The target is a glycoside hydrolase family 19 catalytic domain-containing protein from Ramlibacter.

Target sequence: MLGKLGVAPVTASEWSAAFACEVQPERFSAGLADVRPFVATFLHETGMLKTLAENMSYTAERICAVWPNRFPTIASARPYERDPRALANKVYGGRMGNTELDDGWNFRGRAAGITGRTNYAWLGDRWGQDLLVMPHMLEQPTFALAGSIHAWEGMLPDRHLSDQVKVRRIYNGGVIGLEHCQALYARGCKVIA

Starting binder sequence: MFLFALLLGPGGFSDKDVEAVLDDPEALQRVKEFAENADEVTEEVRERAKQLLEAVEEYEARQ

Folding the sequences together gives this model.
Amino acid sequence: MLGKLGVAPVTASEWSAAFACEVQPERFSAGLADVRPFVATFLHETGMLKTLAENMSYTAERICAVWPNRFPTIASARPYERDPRALANKVYGGRMGNTELDDGWNFRGRAAGITGRTNYAWLGDRWGQDLLVMPHMLEQPTFALAGSIHAWEGMLPDRHLSDQVKVRRIYNGGVIGLEHCQALYARGCKVIA
Amino acid sequence: MFLFALLLGPGGFSDKDVEAVLDDPEALQRVKEFAENADEVTEEVRERAKQLLEAVEEYEARQ
């Protein structure tokens, strides 16, 4: 399955047990109809399973490109260049419930895009895990899948699952990554039974 | 901006949350659509979208 979706062979081998354990139609309200777009989204958001937590080790130029209103000049971004903890606290601090010191770093994006203290708390309550104490659980393949499935079920109504434009709009608030998710979804319809 | 990160979970929205949405007209339009259309999102997300729009309205009233 994962190899046929374009996951590198070593990575597919490392993740196969976690997918077999967690990505079951019974875990989803719409069964297989959920699994196909969920897997497309999870693979897209994790960079084909390469990363489960935001890197944020960026050049000053990339910092300006990603947050042009926060960093209007290279000079304004330079203090955060290649300092992911400081950058995360700068750009996420005071947002998404990140009211305490280091919250921006501790509750940076993990798994399929779980970001911010409020979102970690919501997922933790829904899932039954203390994600505020142990946010790094979402960096483990099995927990990343289980947590992302719980988040998926809290976000996506069943009636839109075959419409990847609507799925991306709900999940991302726009169409960033739409073409990649459409391709993965189409391939998933052929290889995920 | 990850709209997903703002529309899940309880609690209020900070002025920084509101400012981030106002700086992104596409995100603001999406929040309005989610609040207005019960078929677009889960009820939980729809209620959060309404709460965010209330926070935007209150913020703008103070300007």
């Amino acid at each position: 399955m994962l190899g046929k979706l374009g996951v590198a062979p070593v990575t597919a081998s490392e993740w196969s047990a976690a997918f077999a354990c967690e990505v079951q139609p019974e875990r989803f309200s719409a069964g297989l109809a959920d699994v196909r777009p969920f897997v497309a989204t999870f693979l897209h958001e994790t960079g084909m399973l390469k990363t489960l937590a935001e890197n944020m080790s960026y050049t000053a130029e990339r910092i300006c490109a990603v947050w042009p209103n926060r960093f209007p000049t290279i000079a304004s971004a330079r203090p955060y260049e290649r300092d992911p903890r400081a950058l995360a606290n700068k750009v996420y601090g005071g947002r998404m419930g990140n009211t305490e010191l280091d919250d921006g770093w501790n509750f940076r994006g993990r798994a399929a895009g779980i970001t911010g203290r409020t979102n970690y708390a919501w997922l933790g309550d829904r899932w039954g895990q203390d994600l505020l104490v142990m946010p790094h659980m979402l960096e483990q393949p099995t927990f990343a899948l289980a947590g992302s499935i719980h988040a998926w079920e809290g976000m996506l109504p069943d009636r839109h699952l075959s419409d990847q434009v609507k799925v991306r709009r709900i999940y991302n608030g726009g169409v960033i990554g739409l073409e990649h998710c459409q391709a993965l979804y189409a391939r998933g319809c052929k290889v995920i039974a | 901006m990850f709209l997903f990160a703002l529309l899940l979970g309880p609690g209020g929205f900070s002025d920084k949350d509101v400012e981030a949405v106002l700086d992104d007209p596409e995100a603001l339009q999406r929040v309005k659509e989610f609040a207005e259309n019960a078929d677009e999102v889960t009820e939980e997300v729809r209620e959060r979208a309404k709460q965010l729009l209330e926070a935007v309205e209150e913020y703008e009233a103070r300007q």

All structures and binding effects described here are predicted by computation, and none has been measured.

## Round 1: M1L

The swap M1L is predicted to be neutral. At the tip of the binder's N-terminal loop, methionine and leucine alike only graze target Asn172, so there is probably little to gain or lose. The starting design remains the parent sequence.

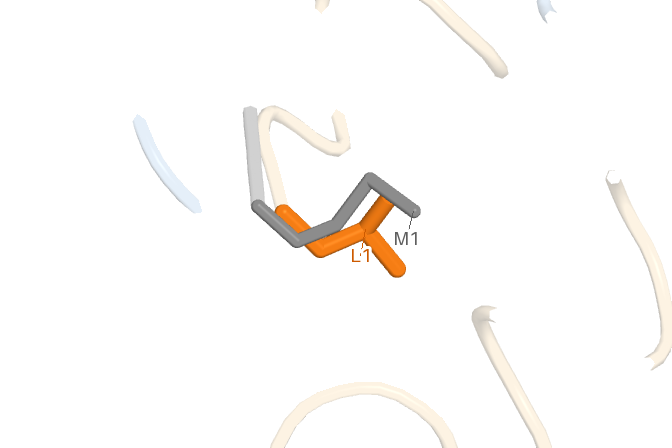
M1L, with the old side chain gray and the new one orange; target residues, blue in close-ups, are too distant to appear here. Only one of the repeated predictions is pictured each time, with dashes for its possible hydrogen bonds; the text counts only contacts that most of the models share.

## Round 2: P10R+F34A

Together, P10R+F34A are predicted to be deleterious. In the parent sequence, loop residue Pro10 lightly touches target Thr118 and Trp122, while Phe34 in helix 2 rests against target Ile170. The variant cannot be placed reliably on the target. Losing hydrophobic cover over Ile170 is a plausible cause, but either swap could be responsible.

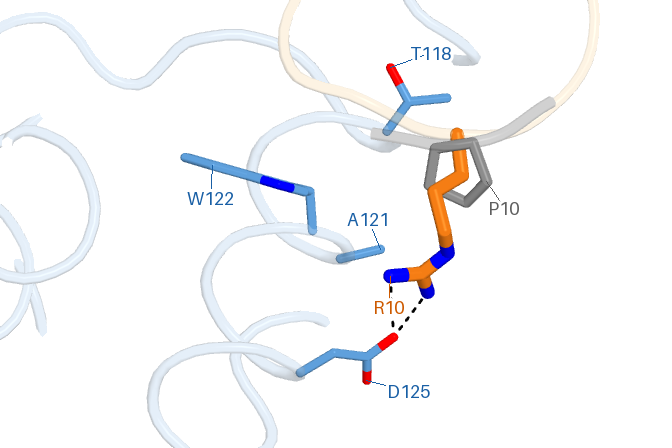
P10R, with target Thr118, Ala121, Trp122 and Asp125.

## Round 3: E40M

E40M is predicted to be beneficial and enters the parent sequence. Before and after, this loop position only brushes target Pro157, His160 and Ile170. Nearby, however, binder Thr42 gains a backbone hydrogen bond with target Met155, and binder Val45 settles against the same residue. Exchanging a charge for a nonpolar side chain may help the loop sit on this hydrophobic patch.

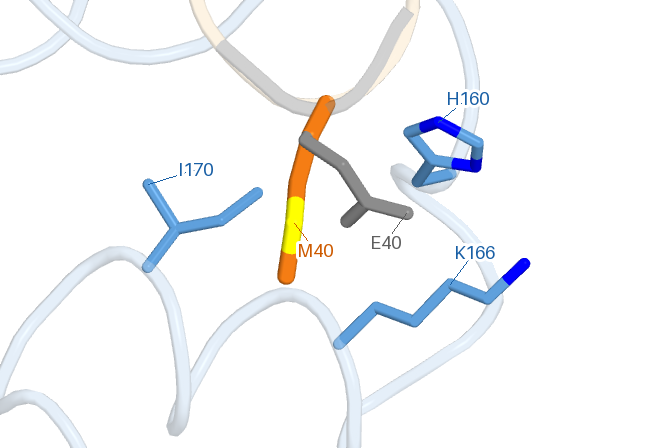
E40M, with target His160, Lys166 and Ile170.

## Round 4: A38S

The prediction for A38S is neutral, and the binder keeps Ala38. This loop residue has no consistent contact with the target, and adding a hydroxyl brings only a glancing approach to target Arg159.

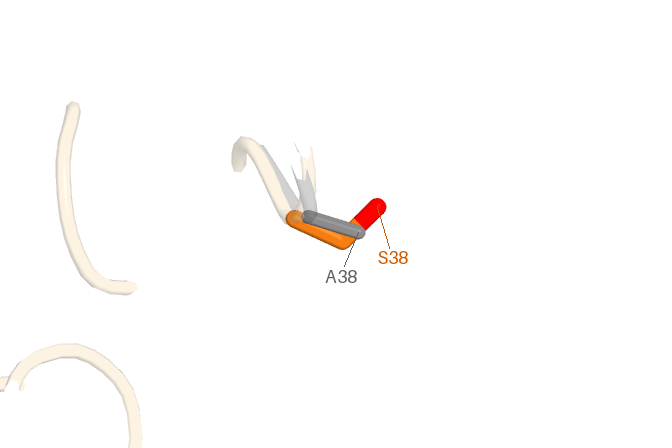
A38S, with no target residue near enough to show.

## Round 5: D17Y+F34V

D17Y+F34V is predicted to be strongly deleterious. Asp17, in binder helix 1, lies against target Arg95 and hydrogen-bonds to the backbone of target Met96, while binder Phe34 covers target Ile170. The variant has no dependable bound arrangement. Tyrosine is a poor substitute for a small carboxylate and valine lacks phenylalanine's reach, so both sites may suffer.

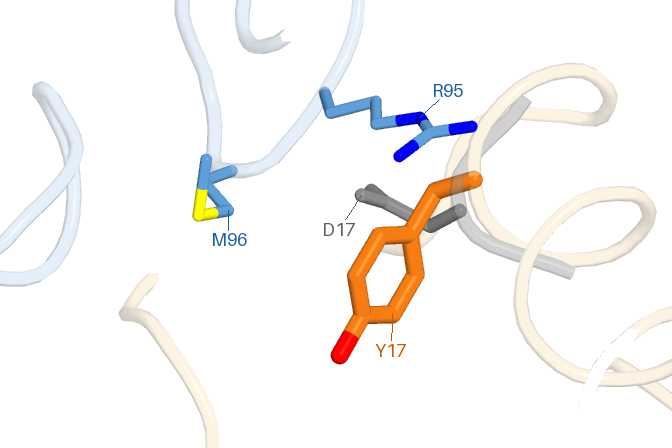
D17Y laid onto the parent's pose, with target Arg95 and Met96.

## Round 6: E44R

Reversing a charge in helix 3 with E44R is predicted to be beneficial, and the swap is carried forward. Binder Glu44 both contacts and hydrogen-bonds to target Trp122. Arginine stays against that ring but bonds to the backbone of target Gly154, a role suited to a long hydrogen-bond donor.

The binder's N-terminal loop also shifts, trading contacts with target Met96, Gly113 and Thr115 for new ones with Asn119, Ala151 and Met155. Some of the benefit may therefore be indirect.

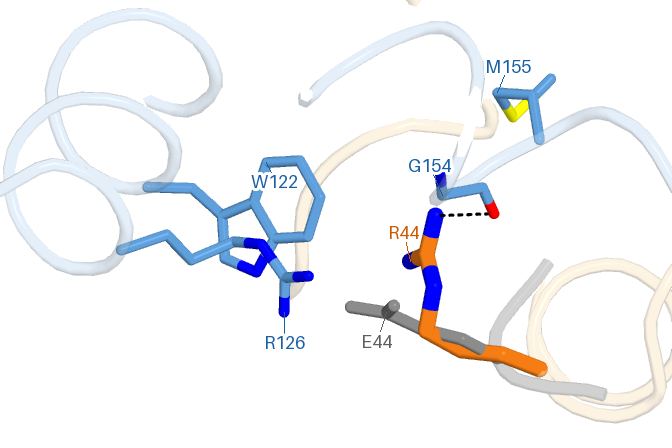
E44R, with target Trp122, Arg126, Gly154 and Met155.

## Round 7: L3G+F4A

L3G+F4A is predicted to be beneficial, and both swaps join the parent sequence. Position 3 of the N-terminal loop only skims the target as either leucine or glycine. Binder Phe4 lies against target Ala151, Met155 and Tyr171, whereas Ala4 contacts Met155 and Ile170 and forms a backbone-to-backbone hydrogen bond with the latter. Smaller side chains may let the main chain approach more closely, although neither swap can be credited alone.

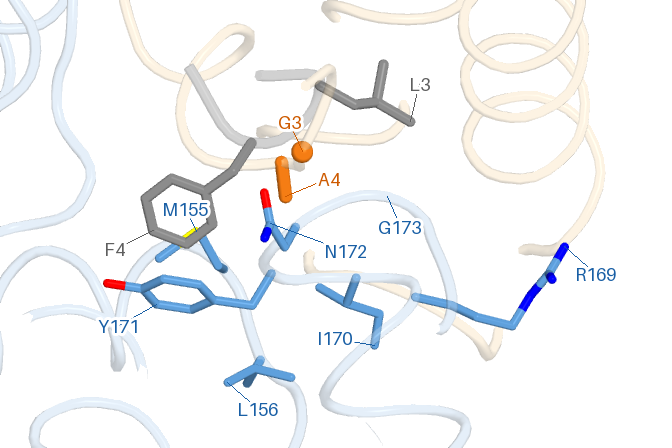
L3G+F4A, with target Met155, Leu156 and Arg169 through Gly173.

## Round 8: R44Q

A deleterious effect is predicted for R44Q, so Arg44 stays. In the current parent sequence, arginine makes only slight contact with target Trp122, and glutamine actually sits more fully against the ring. These local contacts do not explain the result, though elsewhere binder Pro10 loses its contact with target Thr118.

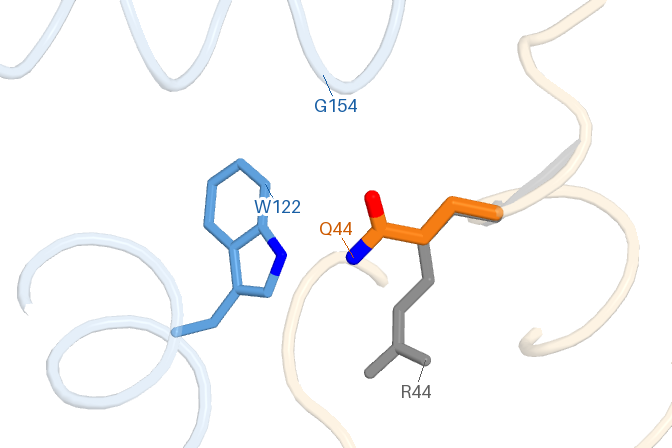
R44Q, with target Trp122 and Gly154.

## Round 9: F34W

F34W is predicted to be neutral and is not retained. Both aromatic side chains reach from helix 2 to target Ile170, suggesting that there is room for a larger ring but no reward for it.

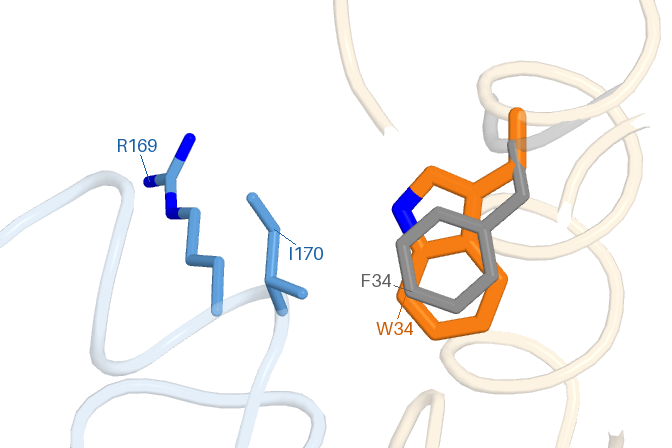
F34W, with target Arg169 and Ile170.

## Round 10: D39E+R44Q

The pair D39E+R44Q is predicted to be strongly deleterious. In the loop before helix 3, Glu39 preserves aspartate's salt bridge to target Arg159 and backbone hydrogen bond to target His160, but loses the backbone bond to Arg159. Binder Gln44 contacts and hydrogen-bonds to target Trp122, while binder Pro10 again leaves target Thr118. R44Q is already unfavorable alone, but these modest changes do not account for so large a penalty.

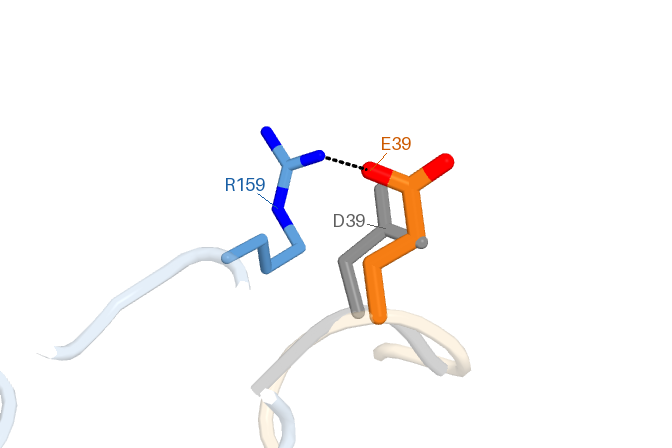
D39E, with target Arg159.

## Round 11: M1G+D39E

M1G+D39E is predicted to be neutral, leaving the parent sequence unchanged. Glycine gives up most of binder Met1's contact with target Asn172. Binder Glu39 lacks the salt bridge here but keeps the backbone hydrogen bonds to target Arg159 and His160. Unless the swaps offset each other, glutamate appears tolerable when binder Arg44 is present.

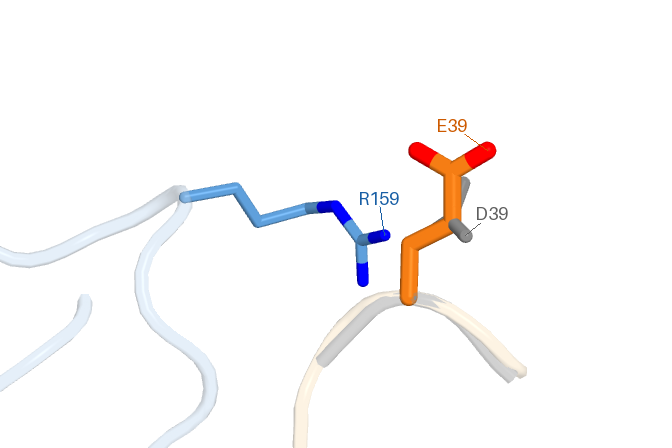
D39E, shown beside target Arg159.

## Round 12: D39P

For D39P, the predicted effect is strongly deleterious. Binder Asp39 pairs with the charge of target Arg159 and uses its backbone to bond with Arg159 and His160, whereas the proline variant finds no reliable placement. Proline has neither a charge nor an amide hydrogen, and it restricts the loop's shape. Any of these properties could contribute.

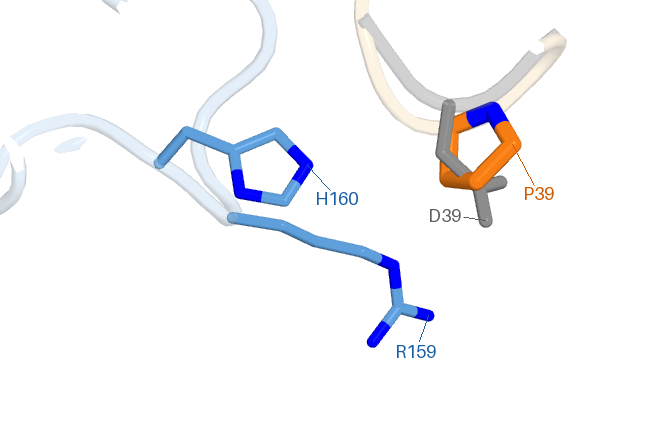
D39P, with target Arg159 and His160.

## Round 13: L6A

L6A is predicted to be neutral and is not adopted. In the binder's N-terminal loop, Leu6 brushes target Met96, Thr115 and Asn119, while alanine grazes only Asn119. Such marginal contacts seem to contribute little.

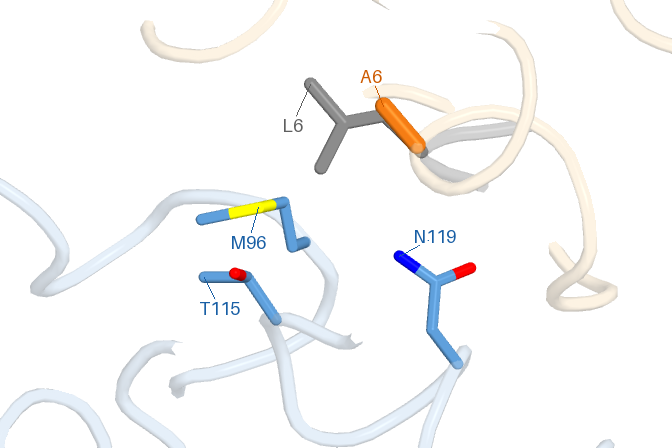
L6A, with target Met96, Thr115 and Asn119.

## Round 14: R30Q

In helix 2, R30Q is predicted to be neutral, and the parent sequence stands. Binder Arg30 lies against target Arg169 and Gly173 and hydrogen-bonds to their backbones, but also brings its positive charge close to that of Arg169. Glutamine keeps only the packing against Gly173. Relief of repulsion may roughly balance the lost interactions.

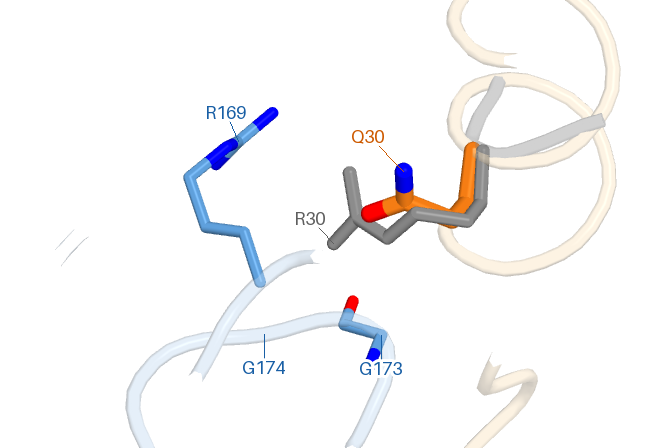
R30Q, with target Arg169, Gly173 and Gly174.

## Round 15: A4M

A4M is predicted to be strongly deleterious. Binder Ala4 nestles against target Met155 and Ile170 and bonds to the Ile170 backbone. Methionine loses all of this and ends up faintly touching target Arg95, while binder Met1 leaves target Asn172. The longer side chain apparently cannot fit the close approach that this loop now makes.

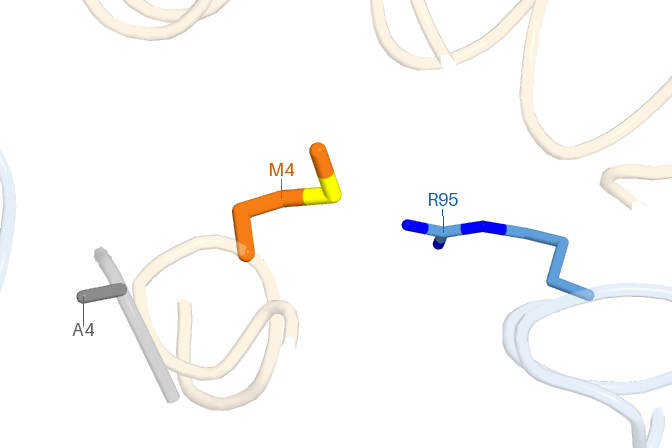
A4M, with the old binder laid onto the new pose and target Arg95 drawn.

## Round 16: R30V+F34M

R30V+F34M is predicted to be beneficial, and the variant becomes the parent sequence. Binder Val30 gives up arginine's hydrogen bonds but stays against target Arg169 and Gly173, without the like-charge pairing. Binder Met34 takes over the contact with target Ile170.

Also in helix 2, Glu26 now meets target Gly174, and Ala27 forms a backbone hydrogen bond with target Gly173, although binder Asp39 loses its backbone bond to target Arg159. The helix may seat more closely with these side chains, but their contributions cannot be separated.

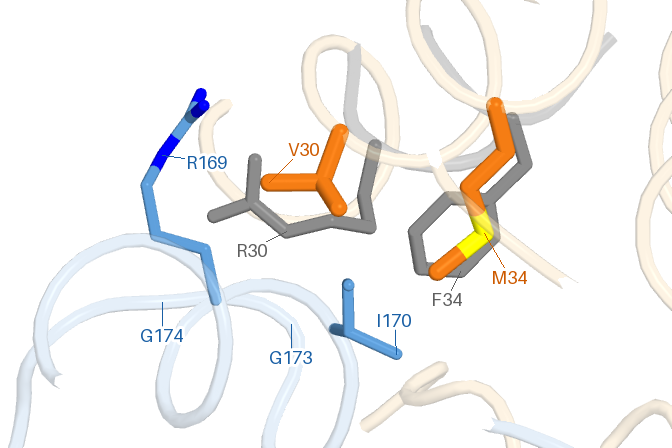
R30V+F34M, with target Arg169, Ile170, Gly173 and Gly174.

## Round 17: D39E+R44Q

Applied to the updated parent sequence, D39E+R44Q is predicted to be deleterious. Binder Glu39 reproduces aspartate's contacts with target Arg159 and His160, and binder Gln44 adds packing and a hydrogen bond at target Trp122. As in every Gln44 variant, binder Pro10 parts from target Thr118, which hints at a cost away from the swapped site.

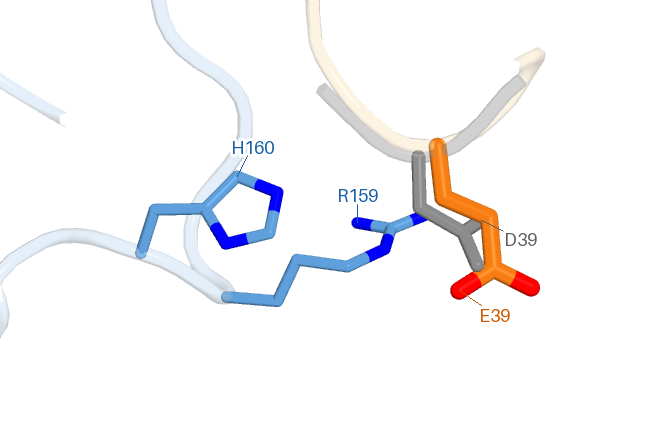
D39E, with target Arg159 and His160.

## Round 18: V21L

The swap V21L is predicted to be neutral, so valine remains. Neither residue makes lasting contact with the target from this position in helix 1.

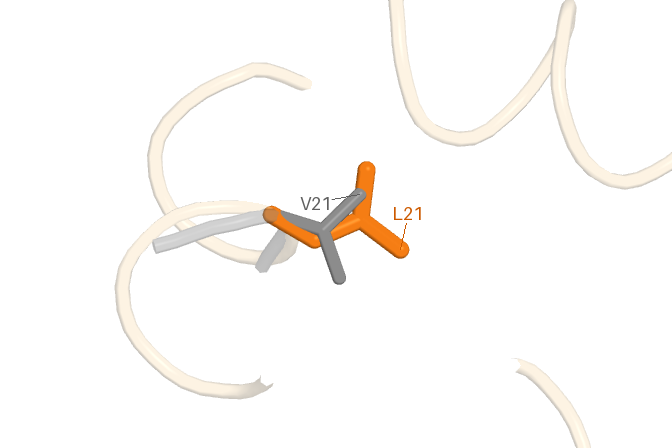
V21L, with no target residue within drawing distance.

## What the predictions favor

The best design comes from round 16 and carries L3G+F4A+R30V+F34M+E40M+E44R. It is predicted to be a far better binder than the starting design, and its interface is modelled with confidence.

Final binder sequence: MFGAALLLGPGGFSDKDVEAVLDDPEALQVVKEMAENADMVTERVRERAKQLLEAVEEYEARQ

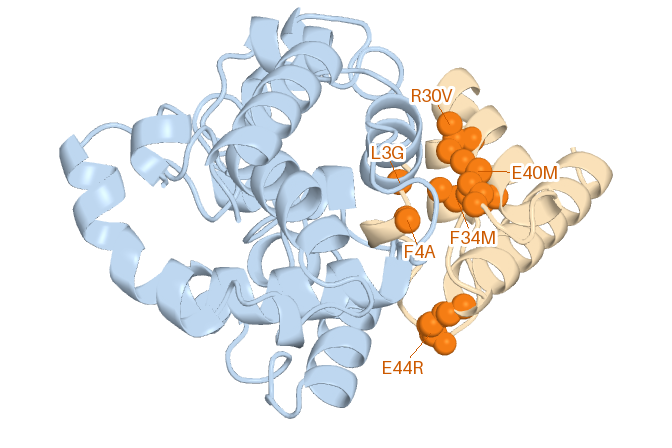
The final complex, with the target pale blue, the binder pale orange and side chains that differ from the start as orange spheres.

The predictions favor a binder that surrounds target Met155 and Ile170 with nonpolar groups, supplied here by Ala4, Ala5, Leu8, Met34, Met40, Val41 and Val45. Small residues are favored as a pair at binder positions 3 and 4, where the main chain meets the target's backbone. Position 34 accepts a large hydrophobic side chain, and does best as methionine alongside a compact, uncharged Val30.

Polar contacts flank this patch. Binder Asp17 and Thr42 hydrogen-bond to the target's backbone, while the acidic Glu33 and Asp39 pair with target Arg169 and Arg159, respectively. At binder position 44, arginine is preferred to glutamate or glutamine, despite its slight contact in the final design.

The predictions argue against methionine at binder position 4, proline at 39 and glutamine at 44. Shortening residue 34 to alanine or valine is also suspect, although each was tried only with a second swap.